A nanobody against a SWIM-type domain-containing protein from Thermoprotei

The surface that this nanobody covered on its target, a SWIM-type domain-containing protein from Thermoprotei, was mostly helical. Much of it was hydrophobic, with asparagine, arginine and serine side chains forming a more polar region. All structures and effects described here came from computation, and none was measured in an experiment.

The target sequence was: MPRSALTHAMSEARHNREAMNRIISKAAWLILDGRVIRISDIMYYVMGRKNRHIVRVDGGKLVCTCEGFKERGICSHVVAVSTVMWLSSGYEYLDEWVRARVERELKLLGRQPIR

The starting nanobody was: QVQLVESGGGMVQPGGSLRLSCAASGFNDDPHMESWVRRAPGKGPEWVSTIVVDDGSTYYADSVKGRFTISRDNAKNTLYLQMNSLKPEDTALYYCARVTIDVVTLPISHYWGQGTQVTVSS

Backbone model:
């Protein structure tokens, strides 16, 4: 095996692992900080630190409006939403800390709470 | 064949402590996070705490910060939740959950154990 091809393959694997760890860490924060809001069976609103993103079901897969998803086909928003959907299968996903977060966000924007 | 098995639940008085364990077997070491999720009677699931295994980052719900500590023994492939200053509101069935991303194909996989009961009452 050529030395340059092996070195490139090893570097790519390390970058993928590092990228996936960053995605997983951000997804964990999104979930635990109540930033994943179910709008419907096929649409979720995800509140990043500065930006908001829509994650929706399209052809049986989750897609996100963010640039990371467009570039990689995966992002922290999709990981967070898929995880929330998986745990909420067959049950309504509205717990107190998620509701409280949405209400705080709406008050900061001067809007009525979402029910 | 992959498996997650929770243990360590039981009955305890308010203010007491418990340590939950979740033994994992059959998994590869792809990037993953492991979580504790709880379901109180008549309520939906609530995320309690998460650890990202490769870098050790930890996250907690506001309701348990300062009282619960998530940790992992990598040699035993076992996740723990140390629960102190327990309140009646902590009564629930506690599950460990694992979320994995394949570094090559990028599919997301989710795994869930059968749970261990924690009951906090006088």
């Amino acid at each position: 095996m050529p030395r340059s091809a092996l070195t490139h393959a090893m570097s790519e694997a390390r970058h993928n692992r590092e990228a996936m760890n960053r995605i997983i860490s951000k997804a964990a924060w999104l979930i635990l900080d109540g930033r994943v809001i179910r709008i419907s069976d096929i649409m979720y609103y995800v509140m990043g630190r500065k930006n908001r993103h829509i994650v929706r079901v399209d052809g049986g897969k989750l897609v996100c409006t963010c640039e990371g998803f467009k570039e990689r086909g995966i992002c922290s928003h999709v990981v967070a939403v898929s995880t929330v959907m998986w745990l909420s299968s067959g049950y309504e996903y509205l717990d107190e800390w998620v509701r409280a977060r949405v209400e705080r966000e709406l008050k900061l924007l001067g809007r009525q709470p979402i029910r | 064949q992959v498996q997650l098995v929770e243990s360590g639940g039981g009955m305890v008085q308010p203010g007491g402590s418990l340590r939950l364990s979740c033994a994992a077997s059959g998994f590869n070491d792809d990037p993953h996070m492991e979580s504790w999720v709880r379901r109180a009677p008549g309520k939906g699931p609530e995320w309690v705490s998460t650890i990202v295994v490769d870098d050790g980052s930890t996250y907690y719900a506001d309701s348990v910060k300062g009282r619960f500590t998530i940790s992992r023994d990598n040699a035993k492939n076992t996740l723990y939740l140390q629960m102190n200053s327990l309140k009646p509101e902590d009564t629930a069935l506690y599950y460990c959950a694992r979320v994995t991303i394949d570094v090559v194909t990028l599919p997301i996989s989710h795994y869930w154990g059968q749970g261990t009961q924690v009951t906090v009452s006088s």

Numbering runs sequentially along each chain and follows no antibody scheme. In the starting model, the binder's first two loops, CDR1 and CDR2, lay along the target from Arg17 to Leu32. CDR3 reached target Met20, Ile74 and the helix bearing Thr83 and Trp86, while the framework covered target Ile31 and Leu87. At each step, a script mutated the best design so far, the incumbent.

We began with methionine 33 to valine and isoleucine 101 to valine, which together hurt predicted binding. In CDR1, Met33 had touched target Ile24 and Ala28, but valine reached only Ile24. In CDR3, Val101 kept target Met20 and Ile74 but lost Ile24, and some framework packing disappeared too. Shortening both side chains probably left this hydrophobic patch less well covered.

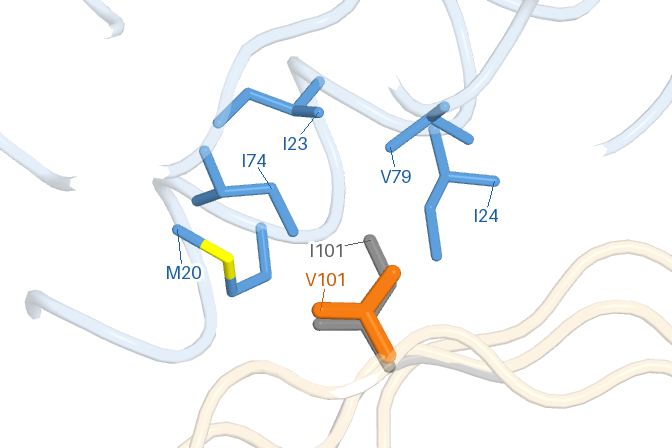
Isoleucine 101 to valine, with the old side chain in gray, the new one in orange, and target residues including Met20, Ile24 and Ile74 in blue. In every panel, a dashed line is a polar contact in that particular model; a bond that most other predictions lack is treated as absent in the text.

For this binder, proline 31 to tryptophan with tyrosine 59 to methionine was predicted to hinder binding. In CDR1, tryptophan kept the proline's contacts with target Arg17 and Met20 but lost Asn21. In CDR2, methionine traded target Leu32 for Ser25. Binder Val103 also lost its backbone hydrogen bond to target Asn16, suggesting that the disturbance spread to CDR3.

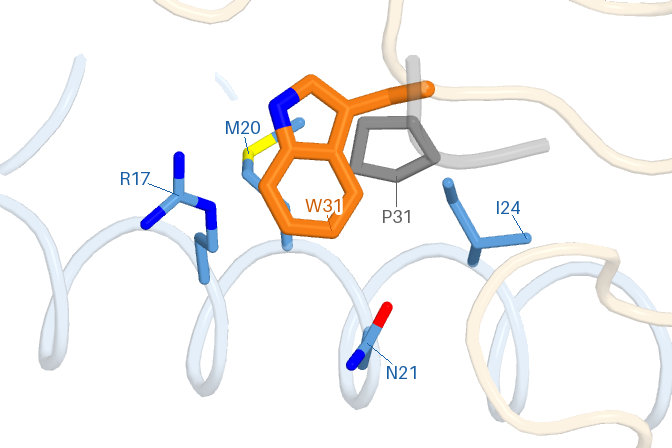
Proline 31 to tryptophan, beside target Arg17, Met20, Asn21 and Ile24.

With methionine 33 to glutamate and aspartate 54 to glycine in place, the binder was expected to hold the target far more loosely. No reliable pose emerged, so any explanation is inference. Glutamate put a charge where methionine had met the nonpolar target residues Ile24 and Ala28. Glycine removed a CDR2 side chain that had formed a salt bridge with target Arg17 and a hydrogen bond with Asn21.

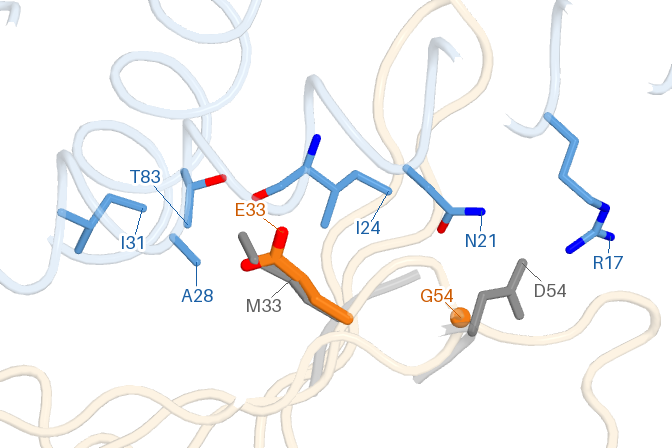
Methionine 33 to glutamate and aspartate 54 to glycine, laid onto the earlier pose near target Arg17, Asn21, Ile24 and Ala28.

In the models, valine 104 to threonine with leucine 106 to phenylalanine, both in CDR3, appeared to boost binding. Position 104 made no lasting contact in either form. Leu106 had rested against target Met20 and Ile74, and the broader phenylalanine ring kept those while reaching Asn16 and Arg72. That wider coverage was a plausible cause, though neither mutation was tested alone. This variant became the incumbent.

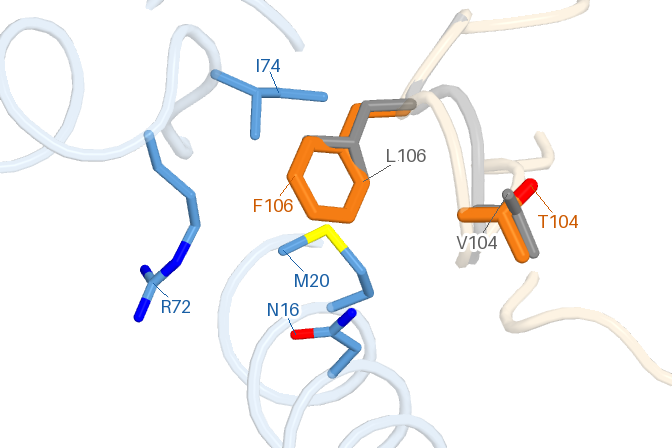
Leucine 106 to phenylalanine and valine 104 to threonine, with target Asn16, Met20, Arg72 and Ile74.

Computed binding strength for proline 31 to leucine, methionine 33 to isoleucine and threonine 50 to valine seemed lower than for the incumbent. Val50 in CDR2 gained packing against target Ala28 and Leu32, but Ile33 lost Ala28, and Leu31 shifted from target Arg17 toward Ile24. Hydrogen bonds from binder Asp29 to target Arg17 and binder Asp54 to target Asn21 also went. New contacts, including a salt bridge between Asp54 and Arg17, apparently did not compensate.

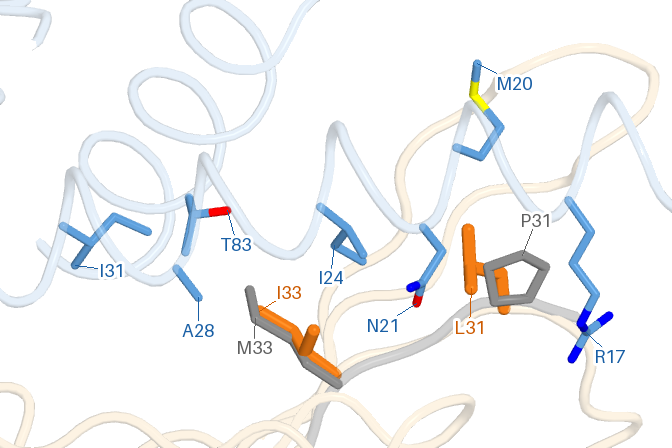
Proline 31 to leucine and methionine 33 to isoleucine, near target Arg17, Asn21, Ile24 and Ala28.

The variant with aspartate 30 to leucine and isoleucine 108 to leucine, modelled with the target, was seemingly a far weaker binder. It could not be placed with confidence. Asp30 in CDR1 had only grazed target Arg17, whereas Ile108 in CDR3 had nestled against target Ile74, Val78 and Val79. Leucine's different branching may have fitted that patch poorly, or replacing the aspartate may have unsettled CDR1.

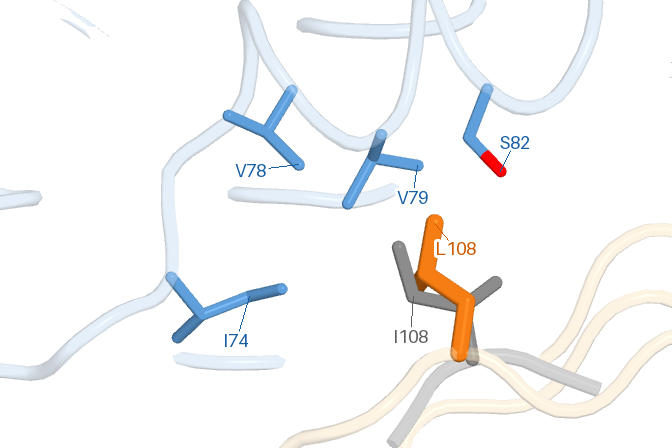
Isoleucine 108 to leucine, among target Ile74, Val78, Val79 and Ser82.

Binding was next computed for methionine 33 to phenylalanine with isoleucine 101 to valine, which neither helped nor hurt appreciably. Phenylalanine covered target Ile24 and Ala28 as methionine had. Val101 lost target Val79, while binder Val103 picked up target Met20. This looked like an even exchange of hydrophobic contacts, and the incumbent stayed.

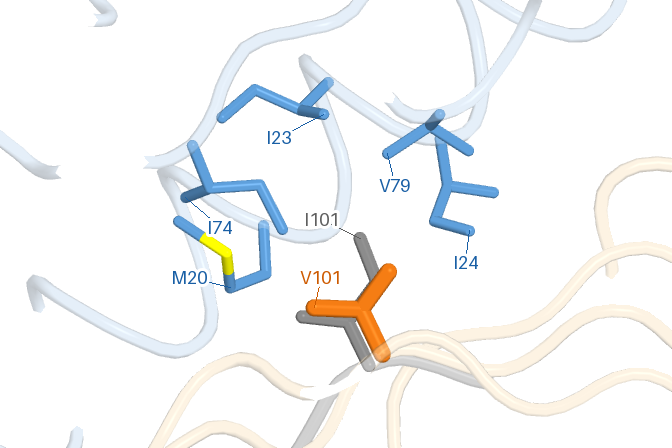
Isoleucine 101 to valine, facing target Met20, Ile24, Ile74 and Val79.

Histidine 32 to tyrosine with aspartate 54 to serine was predicted to help binding. Histidine in CDR1 had brushed target Asn21 and Ile24, and tyrosine brushed only Ile24. Serine, also small and polar, preserved the aspartate's hydrogen bond to target Asn21. Framework Val37 gained contact with target Leu87, but the local contacts did not explain the improvement. Both mutations were carried forward.

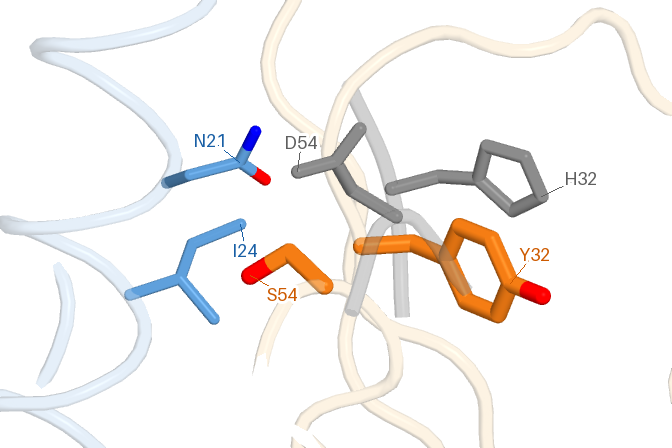
Aspartate 54 to serine and histidine 32 to tyrosine, with target Asn21 and Ile24.

Once aspartate 30 to glycine and phenylalanine 106 to glycine were introduced, the modelled binder held the target more loosely. Position 30 gave up only a marginal contact with target Arg17. At 106, packing across target Asn16, Met20, Arg72 and Ile74 dwindled to a faint touch on Ile74, and binder Val103 lost its hydrogen bond to Asn16. Removing the ring seemed the likelier cause, although glycine could also have loosened either loop.

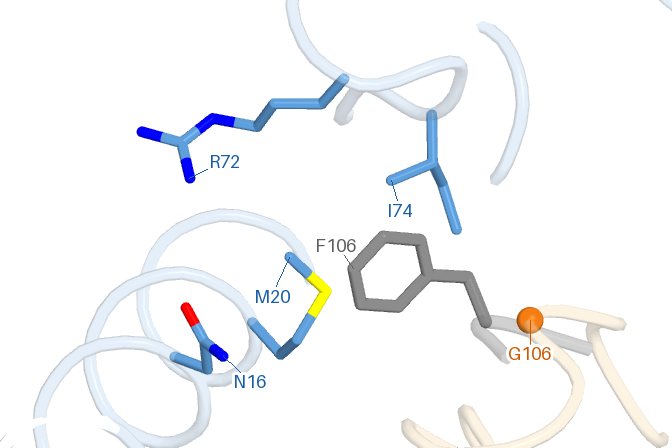
Phenylalanine 106 to glycine, beside target Asn16, Met20, Arg72 and Ile74.

By the calculations, proline 31 to serine with tyrosine 32 to leucine appeared to compromise binding severely. There was no trustworthy pose to inspect. Proline had lain against target Arg17, Met20 and Asn21, while tyrosine had hardly met Ile24. Because proline restricts the backbone, replacing it may have cost CDR1 its shape as well as its packing.

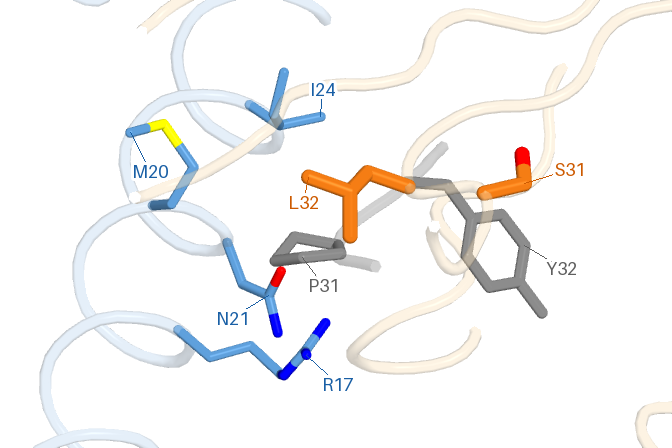
Tyrosine 32 to leucine and proline 31 to serine, near target Arg17, Met20, Asn21 and Ile24.

Predicted binding strength for aspartate 30 to glycine with isoleucine 101 to valine fell below the incumbent's. Position 30 still skimmed target Arg17, and position 101 still sat against target Met20 and Ile24. The contacts therefore offered no explanation, and the pair was dropped.

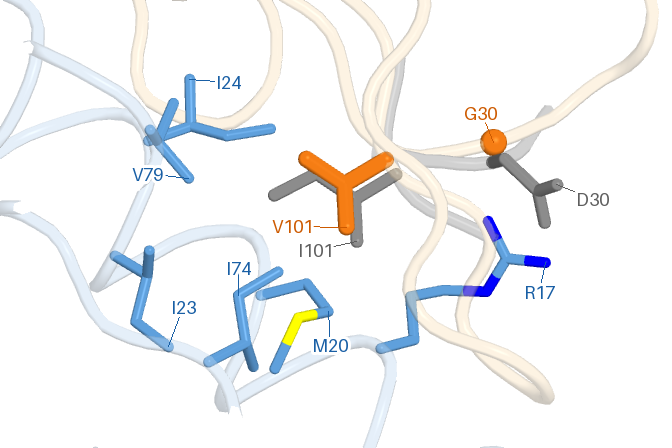
Isoleucine 101 to valine and aspartate 30 to glycine, with target Arg17, Met20, Ile24 and Ile74.

The variant combining methionine 33 to phenylalanine, isoleucine 101 to valine and proline 107 to glutamate was seemingly a stronger binder when modelled. Positions 33 and 101 kept their partners, and 107 in CDR3 had no stable contact before or after. Elsewhere, binder Thr50 settled against target Leu32, and binder Val103 against target Met20. The first two mutations had been neutral together earlier, which suggested an indirect contribution from Glu107, but positions 32 and 54 had also changed since then. All three entered the incumbent.

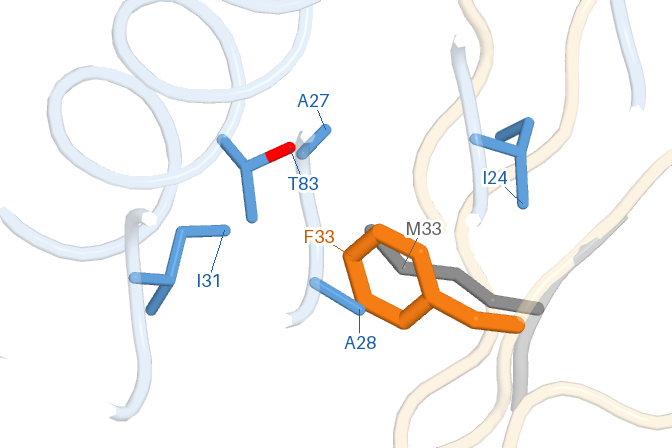
Methionine 33 to phenylalanine, among target Ile24, Ala27, Ala28, Ile31 and Thr83.

The next step evaluated phenylalanine 33 to tryptophan with threonine 50 to tyrosine, which hurt predicted binding. Tryptophan extended to target Ile31 and Thr83, and tyrosine formed hydrogen bonds to the backbone of target Ala28 and Trp29. However, binder Asp55 lost its hydrogen bond to target Ser25, and binder Val103 left target Met20. The larger rings may have gained their contacts at the expense of the overall fit.

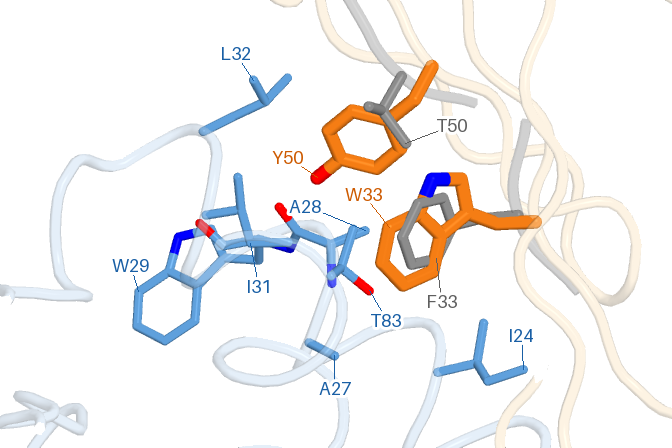
Phenylalanine 33 to tryptophan and threonine 50 to tyrosine, with target Ala28, Trp29, Ile31, Leu32 and Thr83.

For this binder, phenylalanine 33 to methionine with phenylalanine 106 to glycine hindered computed binding. Methionine still reached target Ile24 and Ala28, but glycine surrendered nearly all the packing at 106. Binder Val103 also lost its hydrogen bond to target Asn16 and its contact with Met20. The resemblance to the earlier Gly106 variant strengthened the case for a substantial side chain there.

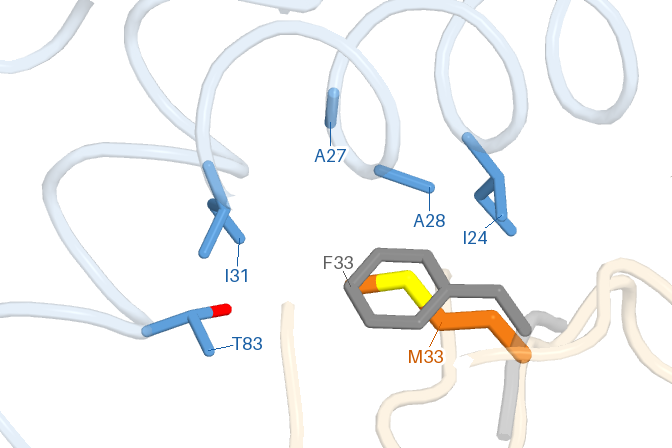
Phenylalanine 33 to methionine, facing target Ile24, Ala28 and Ile31.

With tyrosine 32 to histidine and phenylalanine 106 to tyrosine, the nanobody was expected to bind about as before. Position 32 remained at the fringe of target Ile24. Tyr106 retained target Met20, Arg72 and Ile74, although both its packing against Asn16 and binder Val103's hydrogen bond to that residue were absent. Either ring seemed able to cover the main patch, and the incumbent was retained.

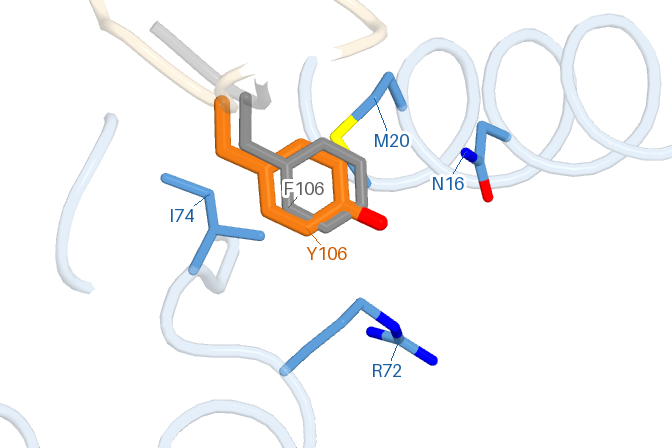
Phenylalanine 106 to tyrosine, near target Asn16, Met20, Arg72 and Ile74.

In the predictions, valine 52 to threonine with aspartate 55 to tyrosine, both in CDR2, appeared to be neutral. Threonine, similar to valine in shape, stayed against target Ser25. Tyrosine exchanged the aspartate's hydrogen bond to Ser25 for packing along target Asn21, Arg22 and Ser25, perhaps a balanced trade. Neither mutation was kept.

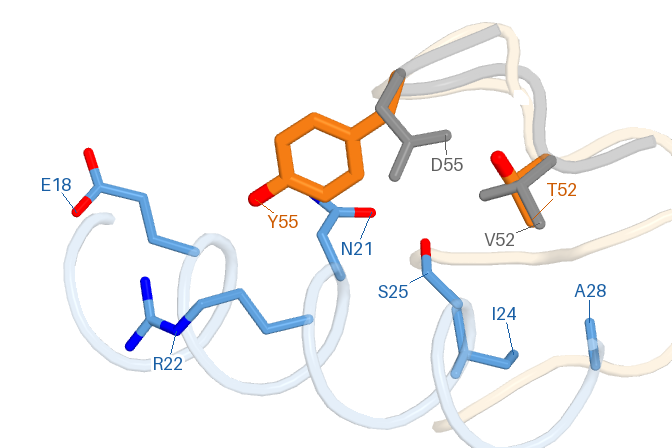
Aspartate 55 to tyrosine and valine 52 to threonine, beside target Asn21, Arg22 and Ser25.

Modelled binding strength for proline 31 to glycine, serine 57 to alanine and phenylalanine 106 to arginine seemed far lower than for the incumbent. Glycine lost the proline's packing against target Met20 and Asn21, and nearby binder Asp29 lost its hydrogen bond and salt bridge to target Arg17. Position 57 in CDR2 made no persistent contact either way. Arg106 kept target Met20 and Ile74 and hydrogen-bonded to the backbone of Arg72, but lost Asn16. A looser CDR1 and a positive charge beside a target arginine could both have contributed.

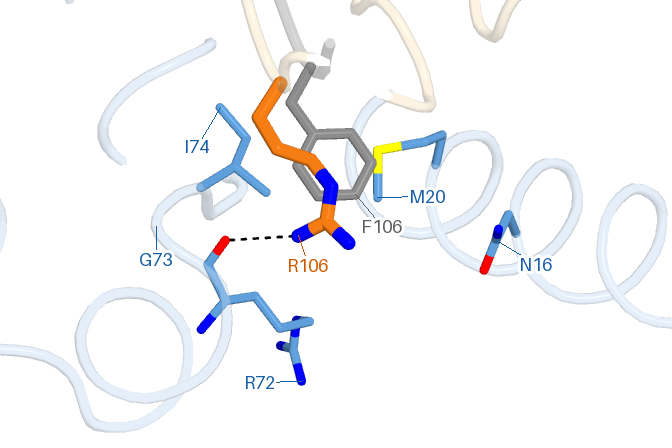
Phenylalanine 106 to arginine, with target Asn16, Met20, Arg72 and Ile74.

The best design overall was the one formed at the twelfth step, which had a confidently modelled interface and was predicted to bind far better than the start. It carried histidine 32 to tyrosine, methionine 33 to phenylalanine, aspartate 54 to serine, isoleucine 101 to valine, valine 104 to threonine, leucine 106 to phenylalanine and proline 107 to glutamate.

Its sequence was: QVQLVESGGGMVQPGGSLRLSCAASGFNDDPYFESWVRRAPGKGPEWVSTIVVSDGSTYYADSVKGRFTISRDNAKNTLYLQMNSLKPEDTALYYCARVTVDVTTFEISHYWGQGTQVTVSS

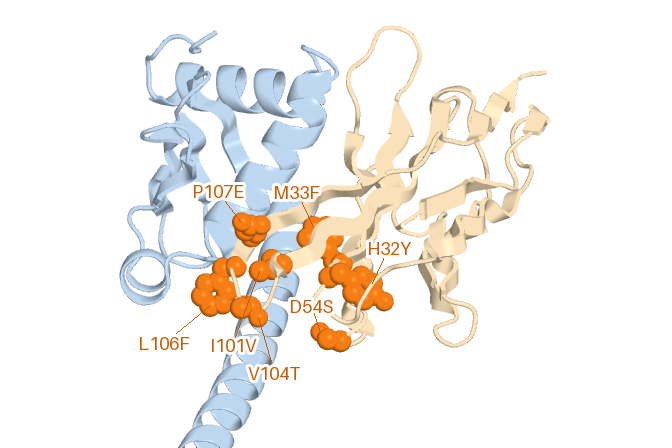
The whole final complex, with the target in pale blue, the binder in pale orange and the side chains that differ from the start as orange spheres.

What did this target want from a binder? Mutations always came in groups, so preferences at single positions remain inferences. The predictions favored broad hydrophobic coverage: an aromatic ring at binder position 106 over target Met20, Arg72 and Ile74, phenylalanine or methionine at 33 over target Ile24 and Ala28, and isoleucine at 108 against target Ile74, Val78 and Val79. Position 101 could hold isoleucine or valine, depending on the accompanying mutations. Binder Trp47, Tyr59, His110 and Trp112 covered much of the remaining helical surface, although of these only Tyr59 was ever varied.

In the polar region, the predictions favored keeping binder Asp30 and Pro31, preserving the link from binder Asp29 to target Arg17, and placing a small polar side chain at 54 beside target Asn21. Binder positions 52 and 55 seemed more tolerant. The changes to avoid, judging by the variants that carried them, were glycine or arginine at 106, replacement of Pro31, a charged or beta-branched side chain at 33, and the combined bulk of tryptophan at 33 and tyrosine at 50.